Q: The target is the cystatin domain of potato multicystatin: KTGGIINVPNPNSPEFQDLARFAVQDYNNTQNAHLEFVENLNVKEQLVSGMMYYITLAATDAGNKKEYEAKIWVKEWEDFKKVIDFKLVGNDSAK

The starting antibody Fv, numbered sequentially along each chain, is: VH: EVQLVESGPALVKPTQTLTLTCSFSGFSLSTVQILISWIRQPPGKALEWLALIEVGEGSNYITYSSSLKTRLTISKDTSKSQVVLTMTNMDPVDTATYYCARRVLIPLKSPVKLDLWGRGTLVTVSS VL: QPVLTQPPSASGTPGQRVTISCSGSSSNIGKYGVSWYQQVPGTAPKLLIYGNNKRPSGVPDRFSGSKSATSASLAISGLQSEDEADYYCAASDGDDELDVVFGGGTKLTVL

A model of the two together, with the target as the first chain:
């Protein structure tokens, strides 16, 4: 049982920035990396049991700004969130 | 002006199938996720939730009241901005005012927020 | 027995504060919170409170809500004669957060 995937109107609200920082921190811990969150570029949501968020975000990797996609499962009533996927998508950094 | 309007028969005989239509207007389906619920209220009695359908693009999210799910079918026609509820094997105890209502999702939360209701349509089931 | 329990009636005089309770469980109010609806006789319900304590635009601030563990309360301060109506609480229930249950309703009389 899953809903449609829909854009949220305020991808850089404090709540979504915090969710993105959670995903970046999770990636850094599990991959022994040092990404620094910059901003969200887009957020999509999908009804599941709870909500699945698809965040396109910018973060710096050793000073180079790169684009990542994070997939985060949230069940607010359980205070539960889990990063399902985190991957490099694009690299706008150089010049 | 956002609105919901219920339509259907005022009178149904026992054992017949009830078909109700919720027509909605004033919001764009291409940019807003819309969830439509049906709720009924027997005369002088409490509200009872029946079903919900996601109307926007993408897969159909549908859920039914567990007590009535074998009798209910909900569907949509987004080109007509309509949701249709079908209820089989009607009985006099199903006499009620039937409402459609919009449910709004809040990001990172999904509270019950039925913020817009139709005026309702009375369906009488008589032998 | 309704899943959410409300007193069948409540009363007050103009200017008083009245509270209406809604008793649920860990599978509904405890898990998902509560919303409240006002229904003036002969009309459709109107959203009054959502997310336990939030008022939509157009609802006066004399209406307030609160939640404690598995119960909720609607408070109406400065009671007015037009507040005479039926009041319903609602919550999600069980494993599907989009399934909804309503309380049995409370008829508020303004004396």
């Amino acid at each position: 049982k899953t809903g449609g995937i829909i854009n949220v109107p305020n991808p850089n609200s404090p709540e979504f920035q915090d969710l993105a920082r959670f995903a970046v921190q999770d990636y850094n811990n599990t991959q022994n990396a040092h990404l620094e969150f910059v901003e969200n570029l887009n957020v999509k949501e999908q009804l599941v049991s709870g909500m699945m968020y698809y965040i396109t975000l910018a973060a710096t990797d050793a000073g180079n700004k790169k684009e990542y996609e994070a997939k985060i499962w949230v069940k607010e009533w359980e205070d539960f969130k889990k990063v399902i996927d985190f991957k490099l998508v694009g690299n706008d950094s150089a010049k | 002006e956002v609105q919901l309007v219920e339509s259907g028969p005022a009178l149904v005989k026992p054992t017949q199938t009830l078909t109700l239509t919720c027509s909605f207007s004033g919001f764009s389906l291409s940019t807003v996720q819309i969830l439509i619920s049906w709720i009924r209220q027997p005369p002088g009695k409490a509200l009872e939730w029946l079903a919900l359908i996601e109307v926007g693009e993408g897969s159909n999210y549908i859920t039914y009241s567990s007590s009535l799910k074998t009798r209910l079918t909900i569907s949509k026609d987004t080109s007509k901005s309509q949701v249709v509820l079908t209820m089989t094997n009607m009985d006099p105890v199903d006499t009620a005012t039937y409402y459609c209502a919009r449910r709004v999702l809040i990001p990172l939360k999904s509270p019950v927020k039925l913020d817009l209701w139709g005026r309702g349509t009375l369906v009488t089931v008589s032998s | 027995q309704p899943v959410l329990t409300q007193p069948p009636s409540a009363s007050g005089t103009p200017g008083q504060r009245v509270t209406i309770s809604c008793s649920g469980s860990s599978s509904n109010i405890g898990k998902y919170g509560v919303s409240w609806y006002q229904q003036v006789p002969g009309t459709a319900p109107k959203l009054l409170i959502y997310g336990n304590n939030k008022r939509p635009s157009g609802v006066p601030d004399r209406f307030s809500g609160s939640k404690s563990a598995t119960s909720a309360s609607l408070a109406i301060s400065g009671l007015q004669s037009e507040d005479e109506a039926d009041y319903y609480c609602a919550a999600s229930d069980g494993d599907d957060e989009l399934d909804v249950v309503f309380g049995g309703g409370t008829k508020l009389t303004v004396l």

A: All structures and binding effects discussed here are computed, not measured.

Q: What does P to E at heavy-chain position 107 do?

A: It is disfavored by the calculation. P107, in CDR-H3, rests against the target's F16, while the glutamate design has no reliable pose. A flexible, charged residue may be a poor substitute for a rigid ring beside an aromatic side chain.

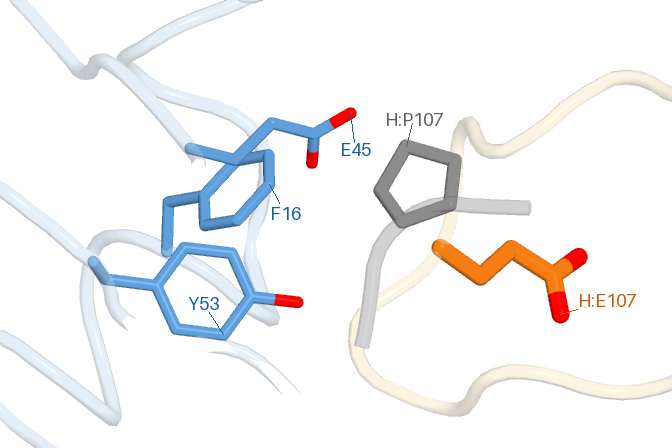
Heavy-chain P to E at position 107 near target F16, E45 and Y53, with the old side chain gray, the new one orange and target residues blue. Dashes in these pictures mark polar contacts in a single prediction; the discussion ignores those that don't recur across predictions.

Q: And G to N at heavy-chain position 58?

A: The prediction is essentially unchanged, so glycine stays. This CDR-H2 residue only grazes the target's G4, and asparagine just brushes G3 and G4, suggesting a peripheral position.

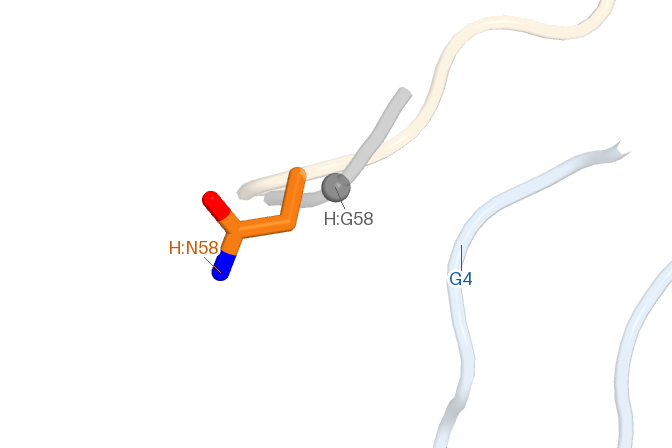
Heavy-chain G to N at position 58, with target G4.

Q: How does L to Y at heavy-chain position 105 fare?

A: It comes out behind in the prediction. L105 in CDR-H3 makes a hydrophobic contact with the target's L47. Tyrosine may be too bulky there, though its design cannot be placed with confidence.

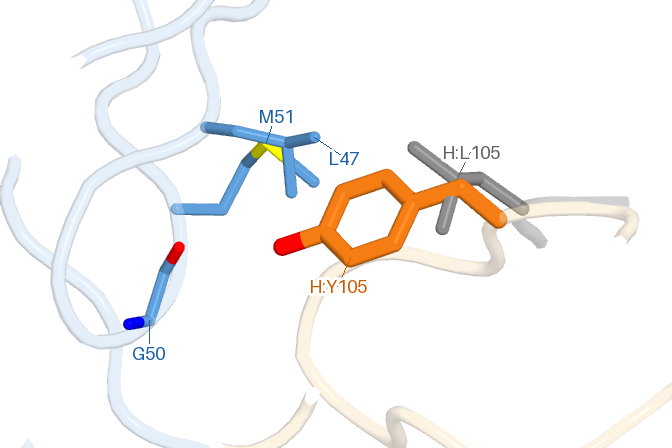
Heavy-chain L to Y at position 105, overlaid on the earlier pose, with target L47, G50 and M51.

Q: What about L to V at heavy-chain position 108?

A: The calculation disfavors it. L108 lies against the target's E15, F16 and Y53, and its backbone hydrogen-bonds to Y53. The valine pose is uncertain, but a shorter side chain plausibly fills this space less well.

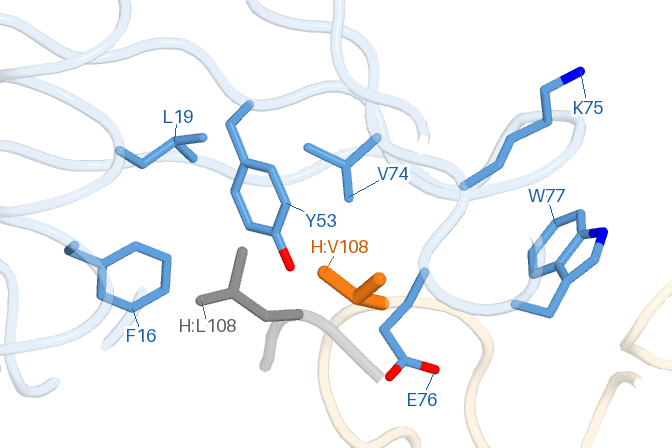
Heavy-chain L to V at position 108, overlaid on the earlier pose, with target residues including F16, L19 and Y53.

Q: What happens with K to F at light-chain position 31?

A: This design comes out behind in the prediction. K31 in CDR-L1 leans on the target's W77. Phenylalanine could in principle stack there, but no dependable pose emerges, leaving the cause unclear.

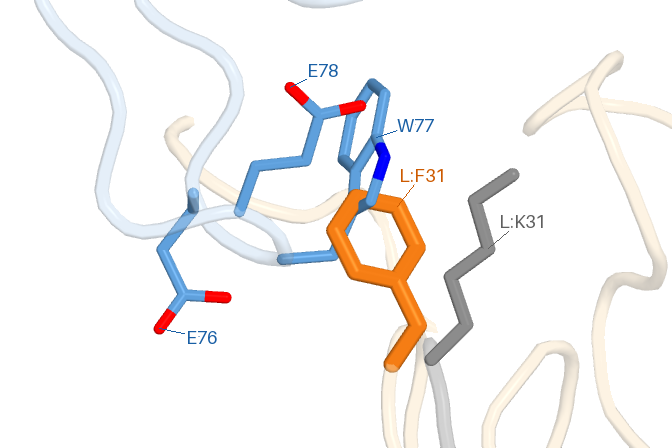
Light-chain K to F at position 31, overlaid on the earlier pose, with target E76, W77 and E78.

Q: How about Q to Y at heavy-chain position 33?

A: The swap is favored by the calculation and enters the working design. Q33 in CDR-H1 touches only the target's I6. Tyrosine keeps that contact, reaches E45, Q46, L47 and M51, and hydrogen-bonds to the backbones of G4 and L47. Heavy-chain T31 also meets the target's P9. A large ring with a polar tip seems to bridge the target's N-terminal segment and the neighboring strands.

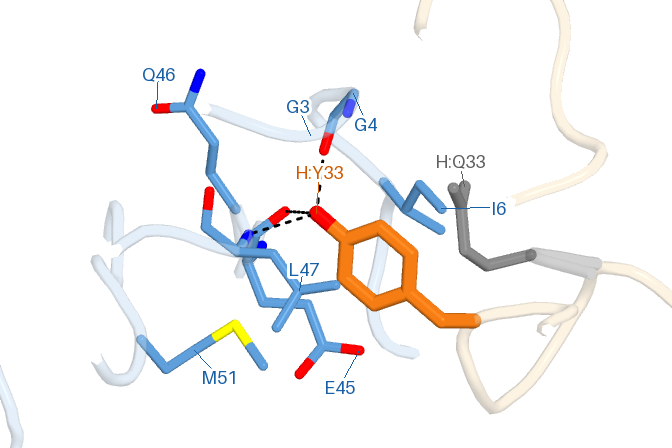
Heavy-chain Q to Y at position 33, with target residues including G4, I6, E45 and L47.

Q: And Y to W at light-chain position 32?

A: Tryptophan is disfavored by the calculation. Y32 in CDR-L1 sits against the target's W77. The larger ring may crowd that spot, but without a trustworthy pose this is a guess.

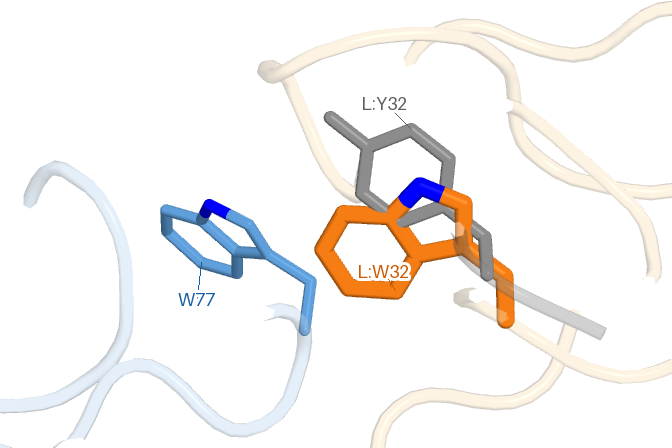
Light-chain Y to W at position 32, with target W77.

Q: What about Y to I at that same light-chain position?

A: Isoleucine comes out far ahead in the prediction and joins the working design. It contacts the target's E76, where tyrosine touched W77. Heavy-chain S110 gains hydrogen bonds to E76 and heavy-chain Y61 meets the target's T2, while heavy-chain Y33 and L105 lose touch with target M51 and L47, respectively. The smaller side chain may let CDR-H3 settle against E76.

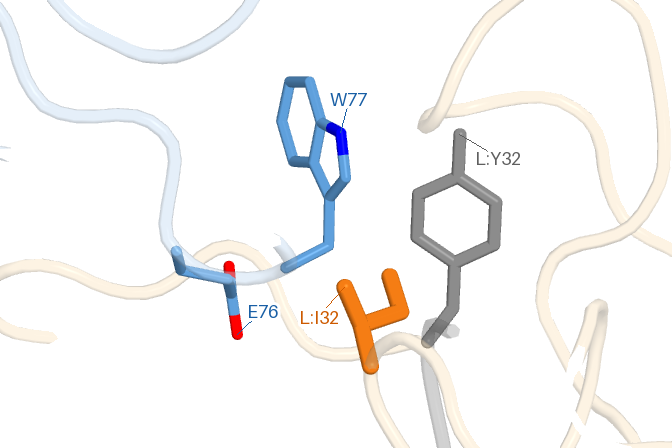
Light-chain Y to I at position 32, with target E76 and W77.

Q: What comes of two heavy-chain swaps together, Y to R at position 33 and E to D at position 54?

A: The pair is favored by the calculation, and both pass into the working design. Like tyrosine, R33 touches the target's I6 and L47. It gives up the Q46 contact and the L47 hydrogen bond, but forms a salt bridge with E45 and hydrogen-bonds to the backbones of G4 and E45. In CDR-H2, the shorter D54 keeps glutamate's hydrogen bond to the G4 backbone without resting on G3.

Nearby, heavy-chain S59 and N60 gain hydrogen bonds to the target's T2 backbone, N60 meets K1, and heavy-chain Y61 leaves G3. Charge pairing may help, but neither swap can be credited alone.

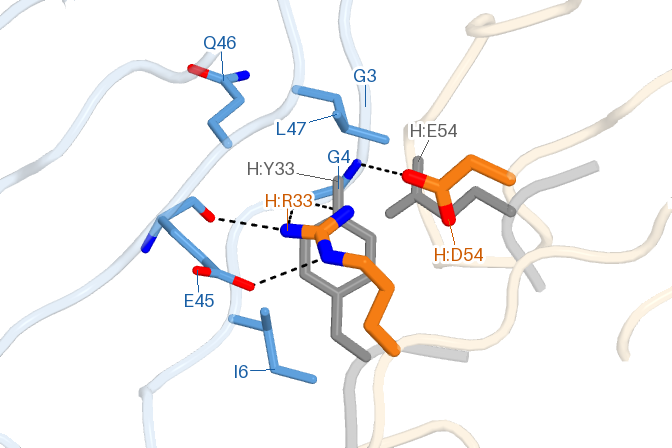
Heavy-chain Y to R at position 33 and E to D at position 54, with target residues including G3, G4, I6 and E45.

Q: How does I to K at light-chain position 32 do?

A: In the prediction, lysine comes out behind. It trades isoleucine's contact with the target's E76 for one with W77, and forms no salt bridge despite the nearby acid. Taken with tyrosine and tryptophan, this suggests a preference for a compact hydrophobic residue.

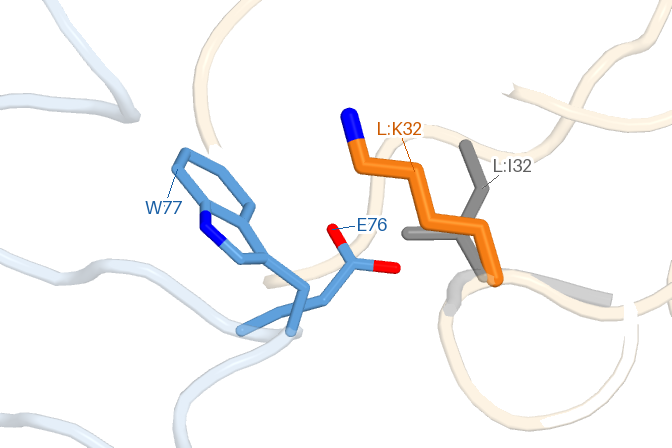
Light-chain I to K at position 32, with target E76 and W77.

Q: And E to L at light-chain position 97?

A: The calculation disfavors this swap. E97 in CDR-L3 touches the target's W77 and hydrogen-bonds to the backbone of G50. Leucine keeps the W77 contact but has no polar group for that bond, which probably accounts for the drop.

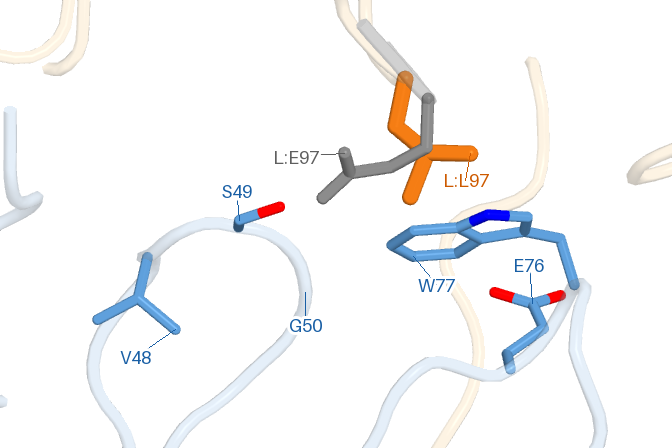
Light-chain E to L at position 97, with target residues including G50 and W77.

Q: What does L to G at heavy-chain position 108 do?

A: It comes out far behind in the prediction. The backbone bond to the target's Y53 survives, but the packing against E15, F16 and Y53 disappears. Heavy-chain N60 and P107 also lose target K1 and E15, respectively, and light-chain I32 loses E76. Leucine's side chain appears to anchor the loop.

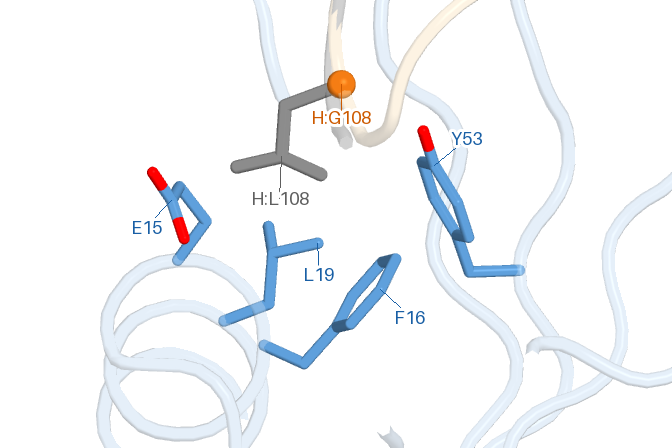
Heavy-chain L to G at position 108, with target E15, F16, L19 and Y53.

Q: What about P to Y at heavy-chain position 107?

A: Tyrosine is strongly disfavored by the calculation. Proline in the working design touches the target's E15 and F16, whereas tyrosine keeps only F16. Heavy-chain L35 also parts from target L47, and light-chain I32 from E76. Since glutamate also falls behind, proline's small size and constrained backbone may be what matter.

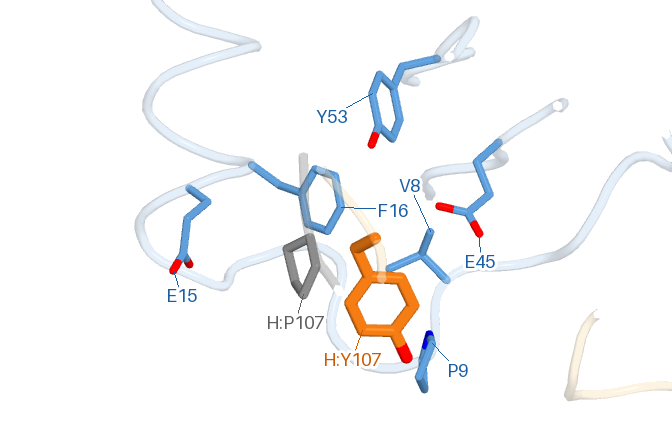
Heavy-chain P to Y at position 107, with target residues including E15, F16 and Y53.

Q: And L to R at heavy-chain position 108?

A: The design comes out far behind in the prediction. Arginine retains the contacts with target E15 and Y53, including the backbone bond, but loses F16 and brings a positive charge close to the target's K81. Heavy-chain L35 loses L47, and light-chain I32 loses E76. Repulsion may contribute, though valine and glycine point to a broader need for a hydrophobic side chain of leucine's size.

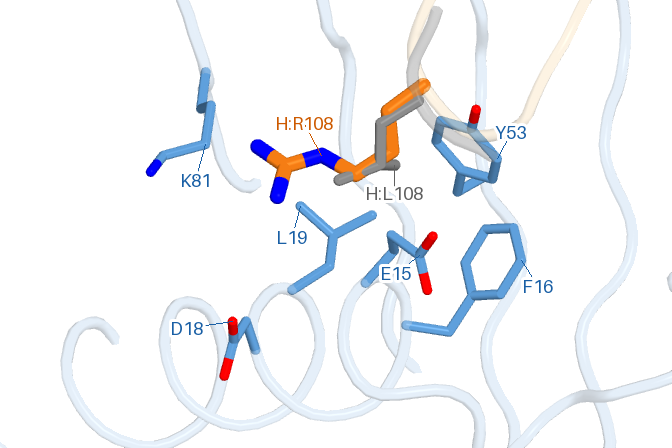
Heavy-chain L to R at position 108, with target residues including E15, F16, Y53 and K81.

Q: How does K to G at heavy-chain position 109 fare?

A: It is disfavored by the calculation. K109 in CDR-H3 lies along the target's E76, which glycine scarcely reaches, and light-chain I32 loses E76 too. Lysine's long side chain likely supports this part of the interface.

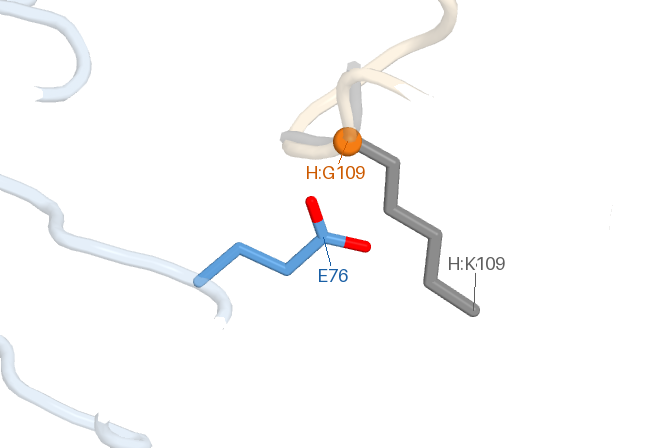
Heavy-chain K to G at position 109, with target E76.

Q: Which design is best overall?

A: The one carrying heavy-chain Q to R at position 33 and E to D at position 54, plus light-chain Y to I at position 32. It comes out far ahead of the start in the prediction, with a confidently modelled interface.

Its sequence is: VH: EVQLVESGPALVKPTQTLTLTCSFSGFSLSTVRILISWIRQPPGKALEWLALIDVGEGSNYITYSSSLKTRLTISKDTSKSQVVLTMTNMDPVDTATYYCARRVLIPLKSPVKLDLWGRGTLVTVSS VL: QPVLTQPPSASGTPGQRVTISCSGSSSNIGKIGVSWYQQVPGTAPKLLIYGNNKRPSGVPDRFSGSKSATSASLAISGLQSEDEADYYCAASDGDDELDVVFGGGTKLTVL

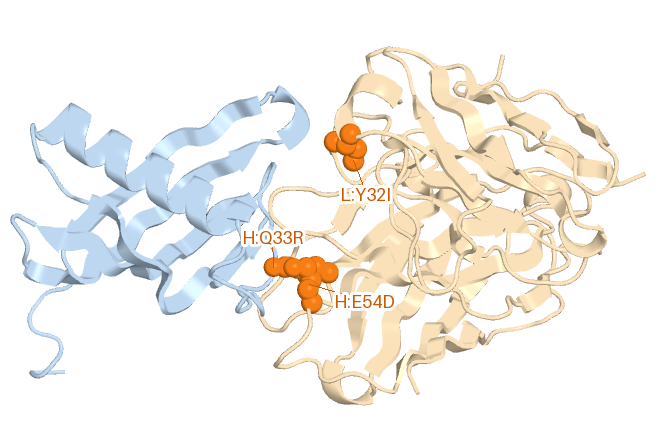
The final complex, with the target pale blue, the binder pale orange and side chains that differ from the start as orange spheres.

Q: What does this target want from a binder?

A: The predictions favor a rigid proline at heavy-chain 107 and a leucine at 108 against the target's E15, F16 and Y53, with the long K109 beside E76. Target L47 is met by hydrophobic residues, including heavy-chain L35 and L105 and light-chain L98. At heavy-chain 33, they favor a long side chain that hydrogen-bonds and spans target I6 to E45, best seen with arginine alongside D54, while CDR-H2 bonds to the target's N-terminal backbone.

On the light chain, they favor compact isoleucine at 32 against target E76, lysine retained at 31 by W77, and a polar residue such as E97 that bonds to the G50 backbone. They argue against the aromatic swaps at heavy-chain 105 and 107 and light-chain 31 and 32, against charge at heavy-chain 107 and 108 or light-chain 32, and against shortening heavy-chain 108 or 109.